The target is a DNA-binding NtrC family response regulator from Acidobacteriota.

Target sequence: MNDRPEIRVFVVDDEKVIASTLTTILKHSGFAAVAFTNPLDALSAADEKTPDLLISDVVMPELSGIELAIQLKKKAPSCKVLLFSGQAATADLLASARKGGHDFSLLAKPIHPTDLLNAIRELKN

Starting antibody Fv, with its heavy chain (HC) and light chain (LC) each numbered sequentially: VH: EVTLKESGPALVKPTQTLTLTCTFSGFDLIKDKGWIGWIRQPPGKALEWLANIWYNDRKYYNPSLKNRLTISKDTSKNQVVLTMTNMDPVDTATYYCARIIASGFGVWGQGTMVTVSS VL: DIQMTQSPSSLSASVGDRVTITCLASEDIGEELAWYQQKPGKAPKLLIYAADELRSGVPSRFSGSGSGTDYTLTISSLQPEDFATYYCQQSDNNLGTFGGGTKVEIK

Co-folded model of the target and the binder:
């Protein structure tokens, strides 16, 4: 039994190949990463064990990555957030979240593993 | 704490419609954006998933049974209802409702045995 | 329809043995796979979700692994209370297909 917790990462993307690939990269880098294709499953999993880091696509069915991050921060205020987007309209959504008190970091798609890992190291959320 | 309880008839005649009710407590289906599923198990046999319903009324059915199943919710009563038409003796099973957590059935009711017999 | 093929259908093992149970999906399920334990006369209990995420309160001797179509549940040191039937389940695209189950008997 390992008594020291690894950094727990929730990876959320409705495209399962993306979610699985990013999770594999993070596991190889020493993170305790878990993939979700449904953001609502990520929220209920957080009730079981809170993550230290959320990495999420912005545009998803059922709940956006921004809405997911807001609700997850209520459950785990110290959870850091990194969002992904390939859509230009995301800037308006981030600006709206910032007015509500949420300043989330964004990484543009396509995502290179080195850029992902550097972005994680630079998070201050 | 989250609890669920199945209720409905213990005996159904062939061709009749079965209606089962899942009454739950310890969470709010709407506020917690949750979802509930139904699973059955014939005596001595494997588990079989039947249907799921989300807080926003989105529904999923086992494709082999979808023409016989209807799932609905009554959030004012904290209930989810499953209806299964044209019952047959092969449908004899224990029926469970469960709350879905993290893409698995994390909290289960104790189950209710339904026998289909003439 | 996604088919889940679970093997073996039953096994006997001694306390302390490593036990491995396999679940094969008919197509890639993206690690959206759960493992359950069911004791006679009781509802199933969720052990593992997302292929390898151990649920809170489940002993660390249980572990899950796999990707794509091939998934494994391992009990590293079988205990007397681990006598049960184990099921895998896929939930990719909100479908809930279960495997056929593996009955584990302790010698």
């Amino acid at each position: 039994m390992n008594d020291r917790p690894e950094i727990r990462v929730f990876v959320v993307d409705d495209e399962k190949v993306i979610a699985s690939t990013l999770t594999t990269i993070l596991k190889h880098s020493g993170f305790a990463a878990v993939a979700f294709t449904n953001p609502l499953d990520a929220l209920s999993a957080a009730d079981e064990k809170t993550p230290d880091l959320l990495i999420s696509d912005v545009v998803m069915p059922e709940l956006s990555g921004i809405e997911l991050a807001i609700q997850l921060k209520k459950k785990a205020p110290s959870c850091k957030v990194l969002l992904f987007s390939g859509q230009a309209a995301t800037a308006d959504l981030l600006a709206s979240a910032r007015k509500g008190g949420h300043d989330f970091s964004l990484l543009a798609k396509p995502i290179h593993p080195t850029d992902l890992l550097n972005a994680i190291r630079e998070l201050k959320n | 704490e989250v609890t669920l309880k199945e209720s409905g008839p213990a005996l159904v005649k062939p061709t009749q419609t079965l209606t089962l009710t899942c009454t739950f407590s310890g969470f709010d289906l709407i506020k917690d954006k949750g979802w509930i599923g139904w699973i059955r198990q014939p005596p001595g046999k494997a588990l079989e998933w039947l249907a799921n319903i989300w807080y926003n009324d989105r529904k999923y059915y086992n494709p082999s049974l979808k023409n016989r199943l209807t799932i609905s919710k009554d959030t004012s009563k904290n209930q989810v209802v499953l209806t299964m038409t044209n019952m047959d003796p092969v449908d004899t099973a224990t029926y469970y409702c469960a709350r879905i957590i993290a893409s698995g059935f994390g909290v289960w009711g104790q189950g209710t045995m339904v026998t289909v017999s003439s | 329809d996604i088919q889940m093929t679970q093997s073996p259908s039953s096994l006997s093992a001694s306390v302390g043995d490593r036990v491995t149970i396999t679940c094969l999906a008919s197509e890639d399920i993206g690690e959206e796979l759960a493992w359950y334990q069911q004791k006679p006369g009781k509802a199933p209990k969720l052990l593992i979700y997302a292929a390898d995420e151990l649920r809170s309160g489940v002993p660390s001797r249980f572990s899950g692994s796999g990707s794509g179509t091939d998934y494994t549940l391992t009990i590293s040191s079988l205990q007397p209370e681990d006598f049960a039937t184990y099921y895998c389940q896929q939930s990719d695209n909100n479908l809930g297909t279960f495997g056929g189950g593996t009955k584990v008997e302790i010698k």

All structures and binding outcomes here come from computation, and none has been measured.

## Trial 1: HC 54, HC 58 and LC 53

What happens when the starting design, our first reference, takes HC Trp54His, HC Arg58Thr and LC Glu53Gln together?

Prediction: The variant is a poorer predicted binder, and the reference stays.

In the reference, HC Trp54 lies against target Asn38, Leu40 and Glu62, while HC Arg58 forms a salt bridge with that glutamate. LC Glu53 pairs with target Arg8 and touches target Val34. The swaps shrink the ring and remove those binder charges, but the variant cannot be placed reliably on the target, and no single swap can be blamed.

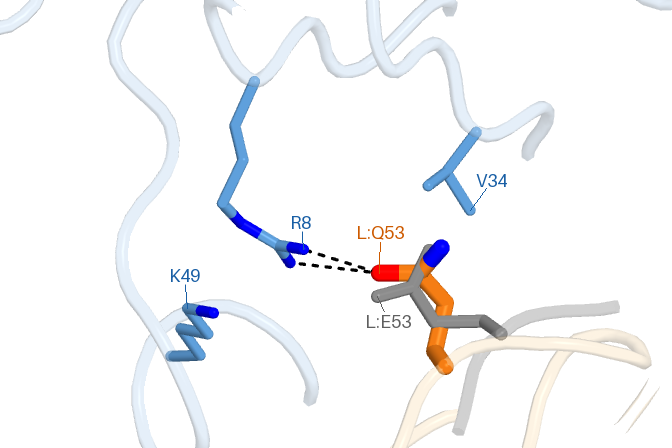
LC Glu53Gln, with the old side chain in gray, the new one in orange, and target Arg8, Val34 and Lys49 in blue. Dashes in these pictures mark polar contacts in a single prediction; a bond that most other predictions lack is treated as absent in the text.

## Trial 2: HC 54

How does HC Trp54His fare alone?

Prediction: It also gives a poorer predicted binder and is set aside.

The binding geometry is again uncertain. Histidine is smaller than tryptophan, so in this background it may leave CDR-H2 with too little hold on target Asn38, Leu40 and Glu62.

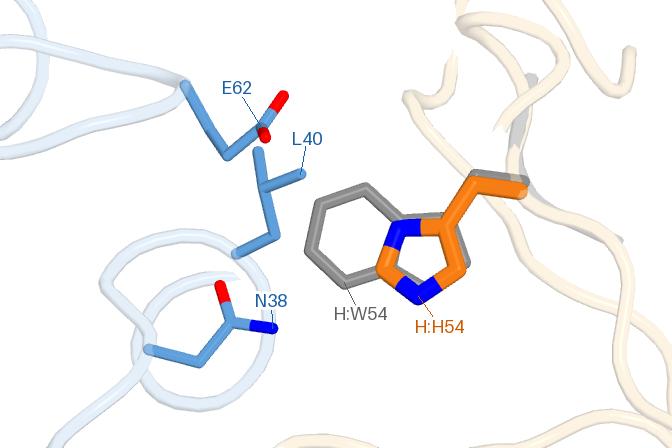
HC Trp54His, overlaid on the reference pose, with target Asn38, Leu40 and Glu62.

## Trial 3: LC 92

LC Asp92Glu keeps a negative charge in CDR-L3 and lengthens the side chain. What follows?

Prediction: The result is a poorer predicted binder, so the aspartate stays.

LC Asp92 makes a salt bridge with target Lys16. Glutamate could do so in principle, but its extra methylene may fit badly here. With no dependable structure for the variant, that remains a guess.

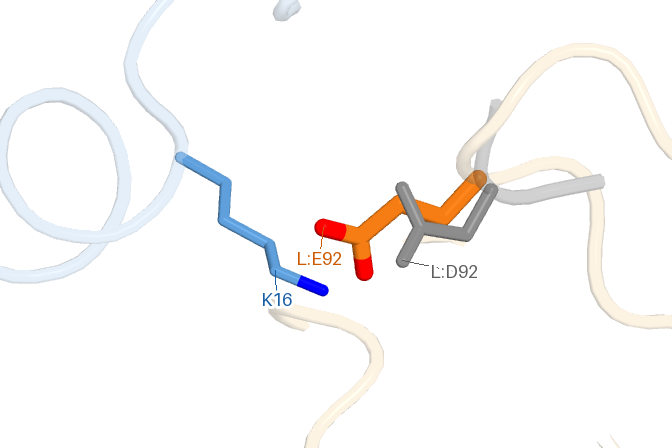
LC Asp92Glu, overlaid on the reference pose, with target Lys16.

## Trial 4: HC 103

What does removing a CDR-H3 side chain with HC Ser103Gly do?

Prediction: It makes a far better predicted binder, which becomes the reference.

HC Ser103 only grazes target Asp41, whereas the glycine hydrogen-bonds to it through the backbone. Glycine needs little room and allows backbone angles that other residues resist, so it probably lets the loop settle against the aspartate. The predicted gain comes even though HC Trp54 loses its contact with target Asn38.

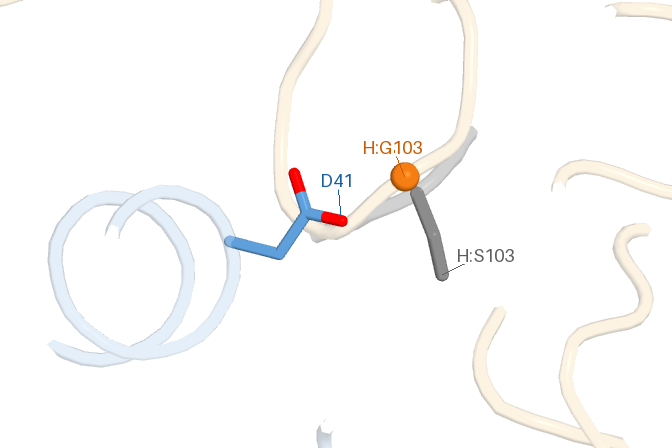
HC Ser103Gly beside target Asp41.

## Trial 5: LC 53

How does trading a charge for a large ring in CDR-L2, through LC Glu53Trp, turn out?

Prediction: This is a poorer predicted binder than the reference, and the swap is dropped.

The tryptophan rests on target Ala32, Ala33 and Val34, and LC Tyr49 gains contact with target Phe36 and Ala45. However, the salt bridge from LC Glu53 to target Arg8 is gone. The charge pair appears to be worth more here than the added nonpolar contact.

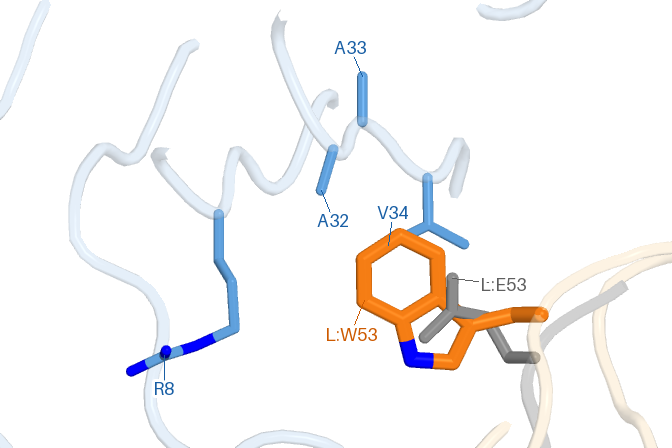
LC Glu53Trp with target Arg8, Ala32, Ala33 and Val34.

## Trial 6: HC 58

What is the effect of HC Arg58Thr by itself?

Prediction: Predicted binding is about the same, and the reference keeps its arginine.

HC Arg58 lies along target Glu62 and forms a salt bridge with it, while the short threonine hardly reaches it. This bridge seems dispensable, perhaps because the attraction only just repays the cost of pulling charged groups away from water.

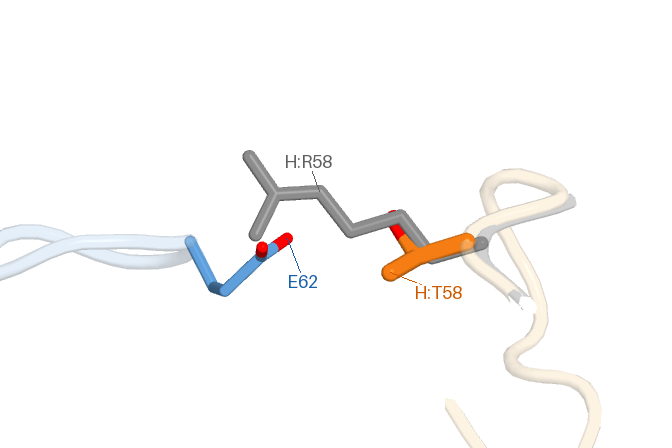
HC Arg58Thr near target Glu62.

## Trial 7: LC 32

LC Glu32Asp shortens an acidic side chain in CDR-L1. Where does that leave the design?

Prediction: It becomes a poorer predicted binder, so the glutamate is retained.

Either residue hydrogen-bonds to target Thr37, but only glutamate also fits closely against it. The missing methylene probably matters for that fit, and a new contact between LC Tyr49 and target Ala45 does not make up the difference.

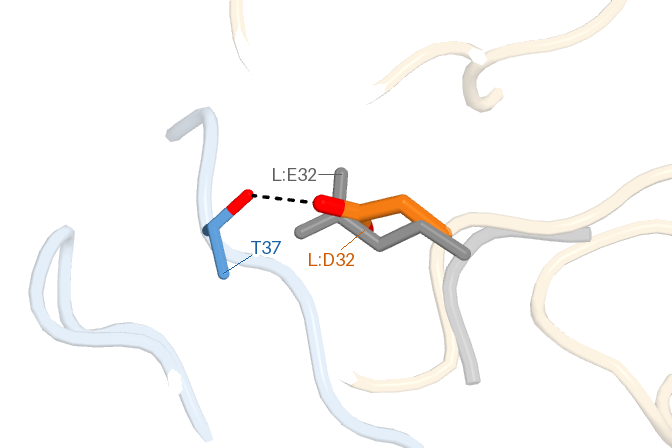
LC Glu32Asp beside target Thr37.

## Trial 8: LC 29

What comes of placing an aromatic ring in CDR-L1 with LC Ile29Phe?

Prediction: A poorer predicted binder results, and the reference is unchanged.

Both isoleucine and phenylalanine merely brush target Lys16. The difference shows next door, where LC Asp28 loses its backbone hydrogen bond to that lysine. Position 29 may help shape the loop, and a bulky ring could disturb that shape.

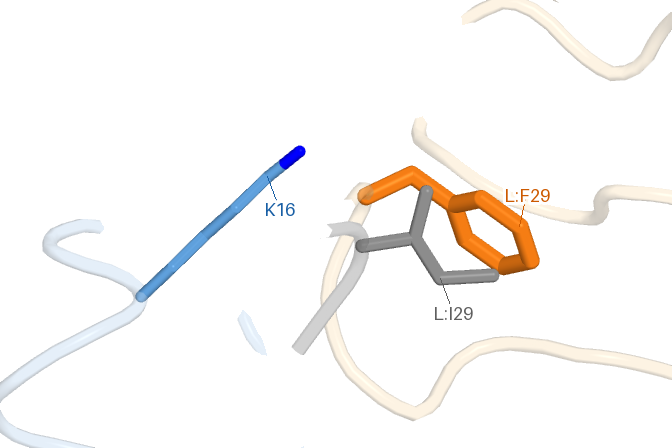
LC Ile29Phe near target Lys16.

## Trial 9: LC 29 again

And if the ring carries a hydroxyl, as in LC Ile29Tyr?

Prediction: This too is a poorer predicted binder, and isoleucine stays.

Tyrosine makes only marginal contact with target Lys16. Elsewhere, LC Arg55 settles against target Glu48, and LC Glu32 comes close to target Asp41, where the like charges may repel. The two aromatic swaps alter different contacts, but both suggest that this loop accommodates isoleucine more easily than a ring.

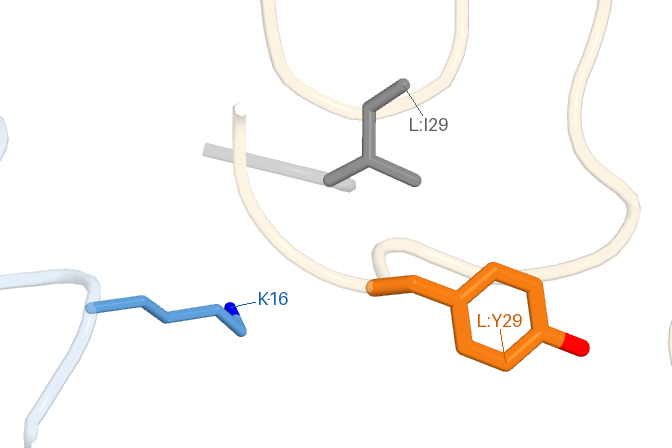
LC Ile29Tyr near target Lys16.

## Trial 10: HC 28, HC 33 and LC 92

How do HC Asp28Ser, HC Lys33Tyr and LC Asp92Ser fare as a set?

Prediction: Together they give a better predicted binder, and all three enter the reference.

In CDR-H1, HC Lys33 touches target Leu40. The tyrosine instead lies against target Leu43, Leu63 and Gln71 and hydrogen-bonds to target Glu67, its ring suiting the leucines and its hydroxyl the acid. LC Ser92 replaces the salt bridge to target Lys16 with a hydrogen bond, while HC 28 has no lasting contact before or after.

Elsewhere, HC Trp54 regains target Asn38, HC Tyr55 bonds to the backbone of target Glu62, and LC Glu32 sits near the like charge of target Asp41. HC Tyr33 is a plausible contributor, but this trial cannot separate the swaps.

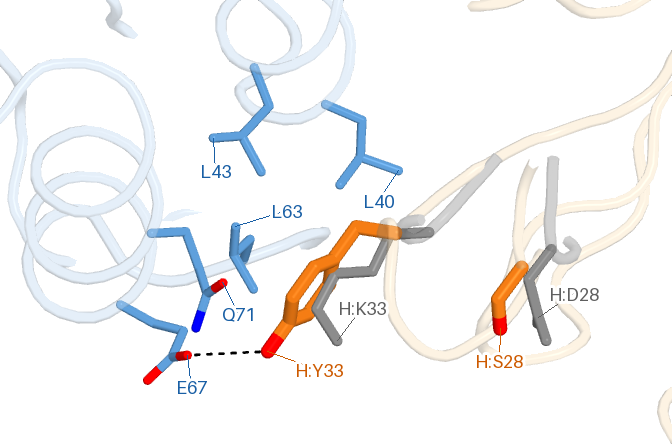
HC Lys33Tyr and HC Asp28Ser with target Leu40, Leu43, Leu63, Glu67 and Gln71.

## Trial 11: HC 55

What happens when HC Tyr55Arg puts a positive charge in CDR-H2?

Prediction: The variant is a comparable predicted binder and is not carried forward.

HC Tyr55 touches target Leu40 and hydrogen-bonds to the backbone of target Glu62. Arginine finds no stable partner, and HC Tyr33 also loses its bond to target Glu67. The contacts do not explain why these losses cost so little.

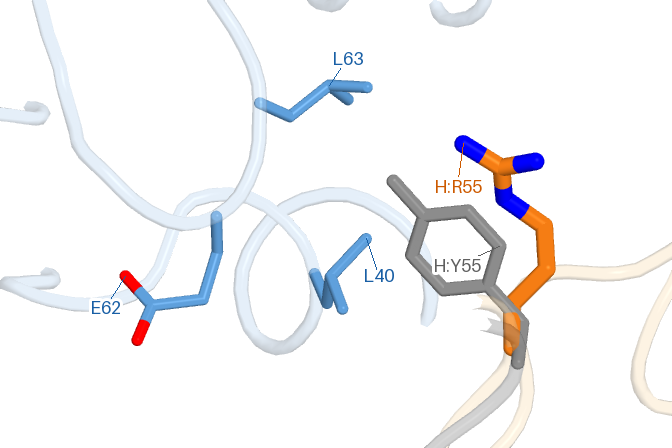
HC Tyr55Arg with target Leu40, Glu62 and Leu63.

## Trial 12: HC 35 and HC 54

What if HC Trp54His is paired with HC Trp35Arg?

Prediction: The pair yields a better predicted binder, which takes over as the reference.

HC Trp35 only skims target Asn38 and Asp41. Arginine lies along target Leu40 and Asp41, forms a salt bridge with the aspartate, and hydrogen-bonds to target Ser44 and the backbone of target Leu40. Its long stem and positive tip suit this partly nonpolar, partly acidic patch.

HC His54 gives up target Asn38 but keeps contact with target Leu40 and Glu62, adding a hydrogen bond to the latter. HC Arg58 also comes to rest against that glutamate. Since HC Trp54His alone is unfavorable in trial 2, its effect probably depends on its surroundings, whether the new arginine or the swaps adopted since. HC Trp35Arg is not tested alone.

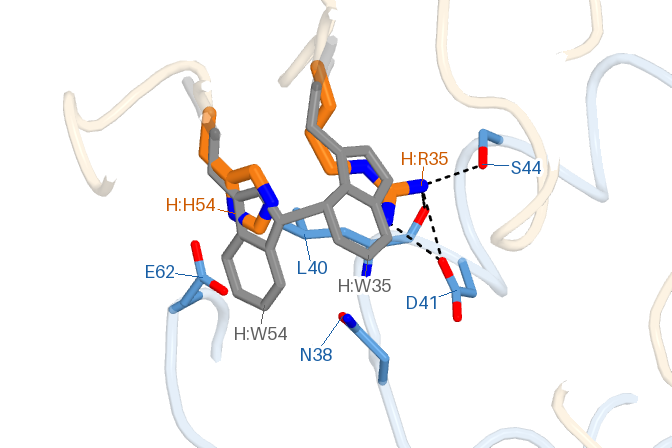
HC Trp54His and HC Trp35Arg with target Asn38, Leu40, Asp41, Ser44 and Glu62.

## Trial 13: LC 28

What does neutralizing a CDR-L1 acid with LC Asp28Asn do?

Prediction: It leaves predicted binding roughly level, and the reference stands.

The backbone hydrogen bond from LC Asp28 to target Lys16 fades to a glancing contact, while HC Tyr33 picks up target Leu40. These changes may offset each other, or each may matter little.

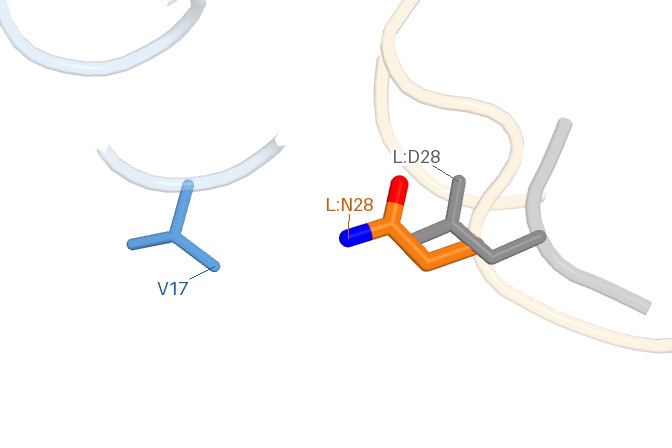
LC Asp28Asn with target Val17.

## Trial 14: HC 55 and LC 28

How does the design respond to HC Tyr55Arg combined with LC Asp28Gln?

Prediction: It is neither a better nor a poorer predicted binder to any clear degree, so neither swap is kept.

LC Gln28 preserves the backbone bond to target Lys16, which needs no side-chain charge. HC Arg55 again lacks a steady partner. HC His54 loses target Leu40 as HC Tyr33 gains it, and HC Asn56 loses its hydrogen bond to target Glu62. Taken with trials 11 and 13, this suggests that both swapped positions are tolerant.

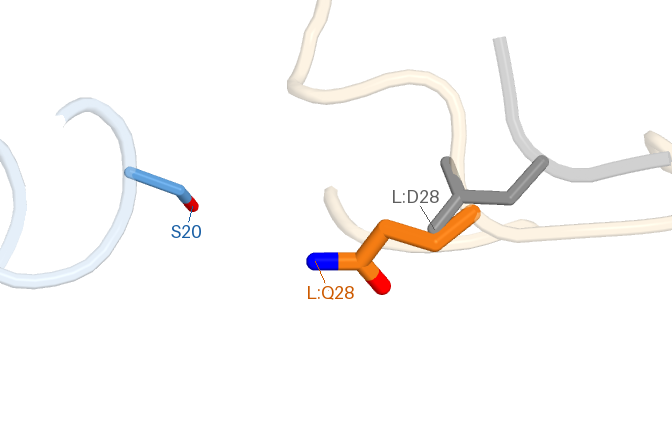
LC Asp28Gln with target Ser20.

## Trial 15: HC 35, HC 54 and HC 58

What results from making HC Arg35Tyr, HC His54Tyr and HC Arg58Thr at once?

Prediction: The variant is about as good a predicted binder as the reference, which remains in place.

HC Tyr35 still rests on target Leu40 and Asp41. It hydrogen-bonds to the aspartate in place of the salt bridge, but lacks arginine's bonds to target Ser44 and the Leu40 backbone. HC Tyr54 stays against target Leu40 and Glu62, with its hydrogen bond going to target Asn38 instead. HC Thr58 loses touch with target Glu62.

Meanwhile, LC Glu32 gains a bond to the backbone of target Thr37, and LC Asn94 loses its bond to target Asn38. Different side chains seem able to cover this patch if they combine close packing with polar bonding.

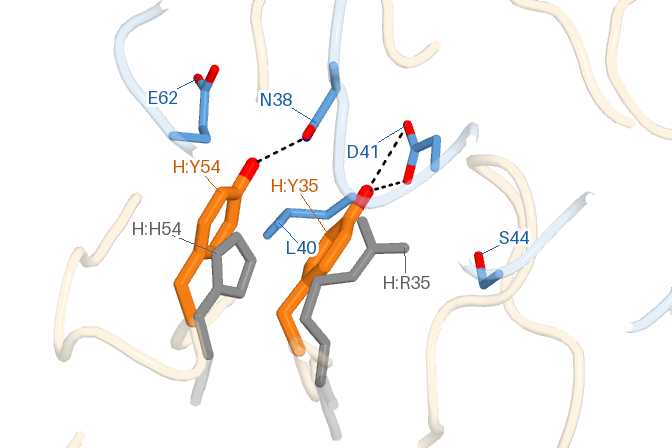
HC Arg35Tyr and HC His54Tyr with target Asn38, Leu40, Asp41, Ser44 and Glu62.

## What the predictions favor

The best design overall is the reference from trial 12, a far better predicted binder than the start. It carries HC Asp28Ser, Lys33Tyr, Trp35Arg, Trp54His and Ser103Gly, plus LC Asp92Ser.

Its sequence: VH: EVTLKESGPALVKPTQTLTLTCTFSGFSLIKDYGRIGWIRQPPGKALEWLANIHYNDRKYYNPSLKNRLTISKDTSKNQVVLTMTNMDPVDTATYYCARIIAGGFGVWGQGTMVTVSS VL: DIQMTQSPSSLSASVGDRVTITCLASEDIGEELAWYQQKPGKAPKLLIYAADELRSGVPSRFSGSGSGTDYTLTISSLQPEDFATYYCQQSSNNLGTFGGGTKVEIK

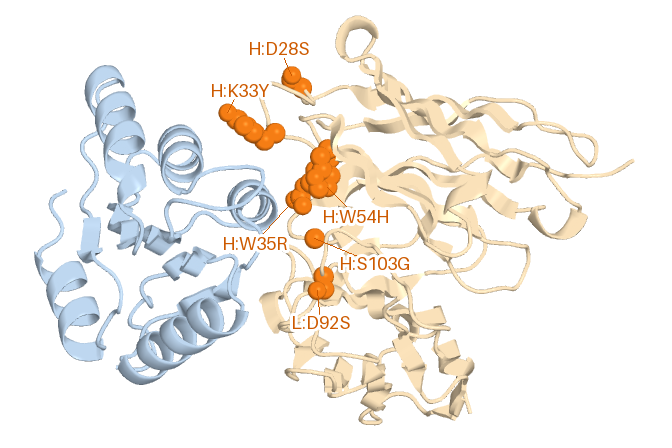
The whole final complex, with the target in pale blue, the binder in pale orange, and side chains that differ from the start as orange spheres.

The modelled interface centers on the target helix running through Leu40, Asp41, Ser44 and Glu48. The clearest preference is for glycine at HC 103, whose backbone bonds to target Asp41. Nearby, HC Ile101 and Ala102 fit against the helix, and HC Arg99 pairs with target Asp47.

Around that center, the predictions favor side chains that both pack and make polar bonds, although the evidence comes from combined swaps. These are tyrosine at HC 33 for target Leu43, Leu63 and Glu67, arginine at HC 35 for target Asp41, and alongside it histidine at HC 54 for target Leu40 and Glu62. Tyrosines at HC 35 and 54 do about as well in the combination tried.

On the light chain, they favor glutamate at LC 53 for target Arg8, glutamate's reach at LC 32 for target Thr37, and isoleucine at LC 29. A short polar residue at LC 92 can engage target Lys16. HC 55, HC 58 and LC 28 tolerate the swaps tried.

The predictions argue against aromatic rings at LC 29, tryptophan at LC 53, a shorter acid at LC 32, a longer acid at LC 92, and histidine at HC 54 in an otherwise unchanged starting design.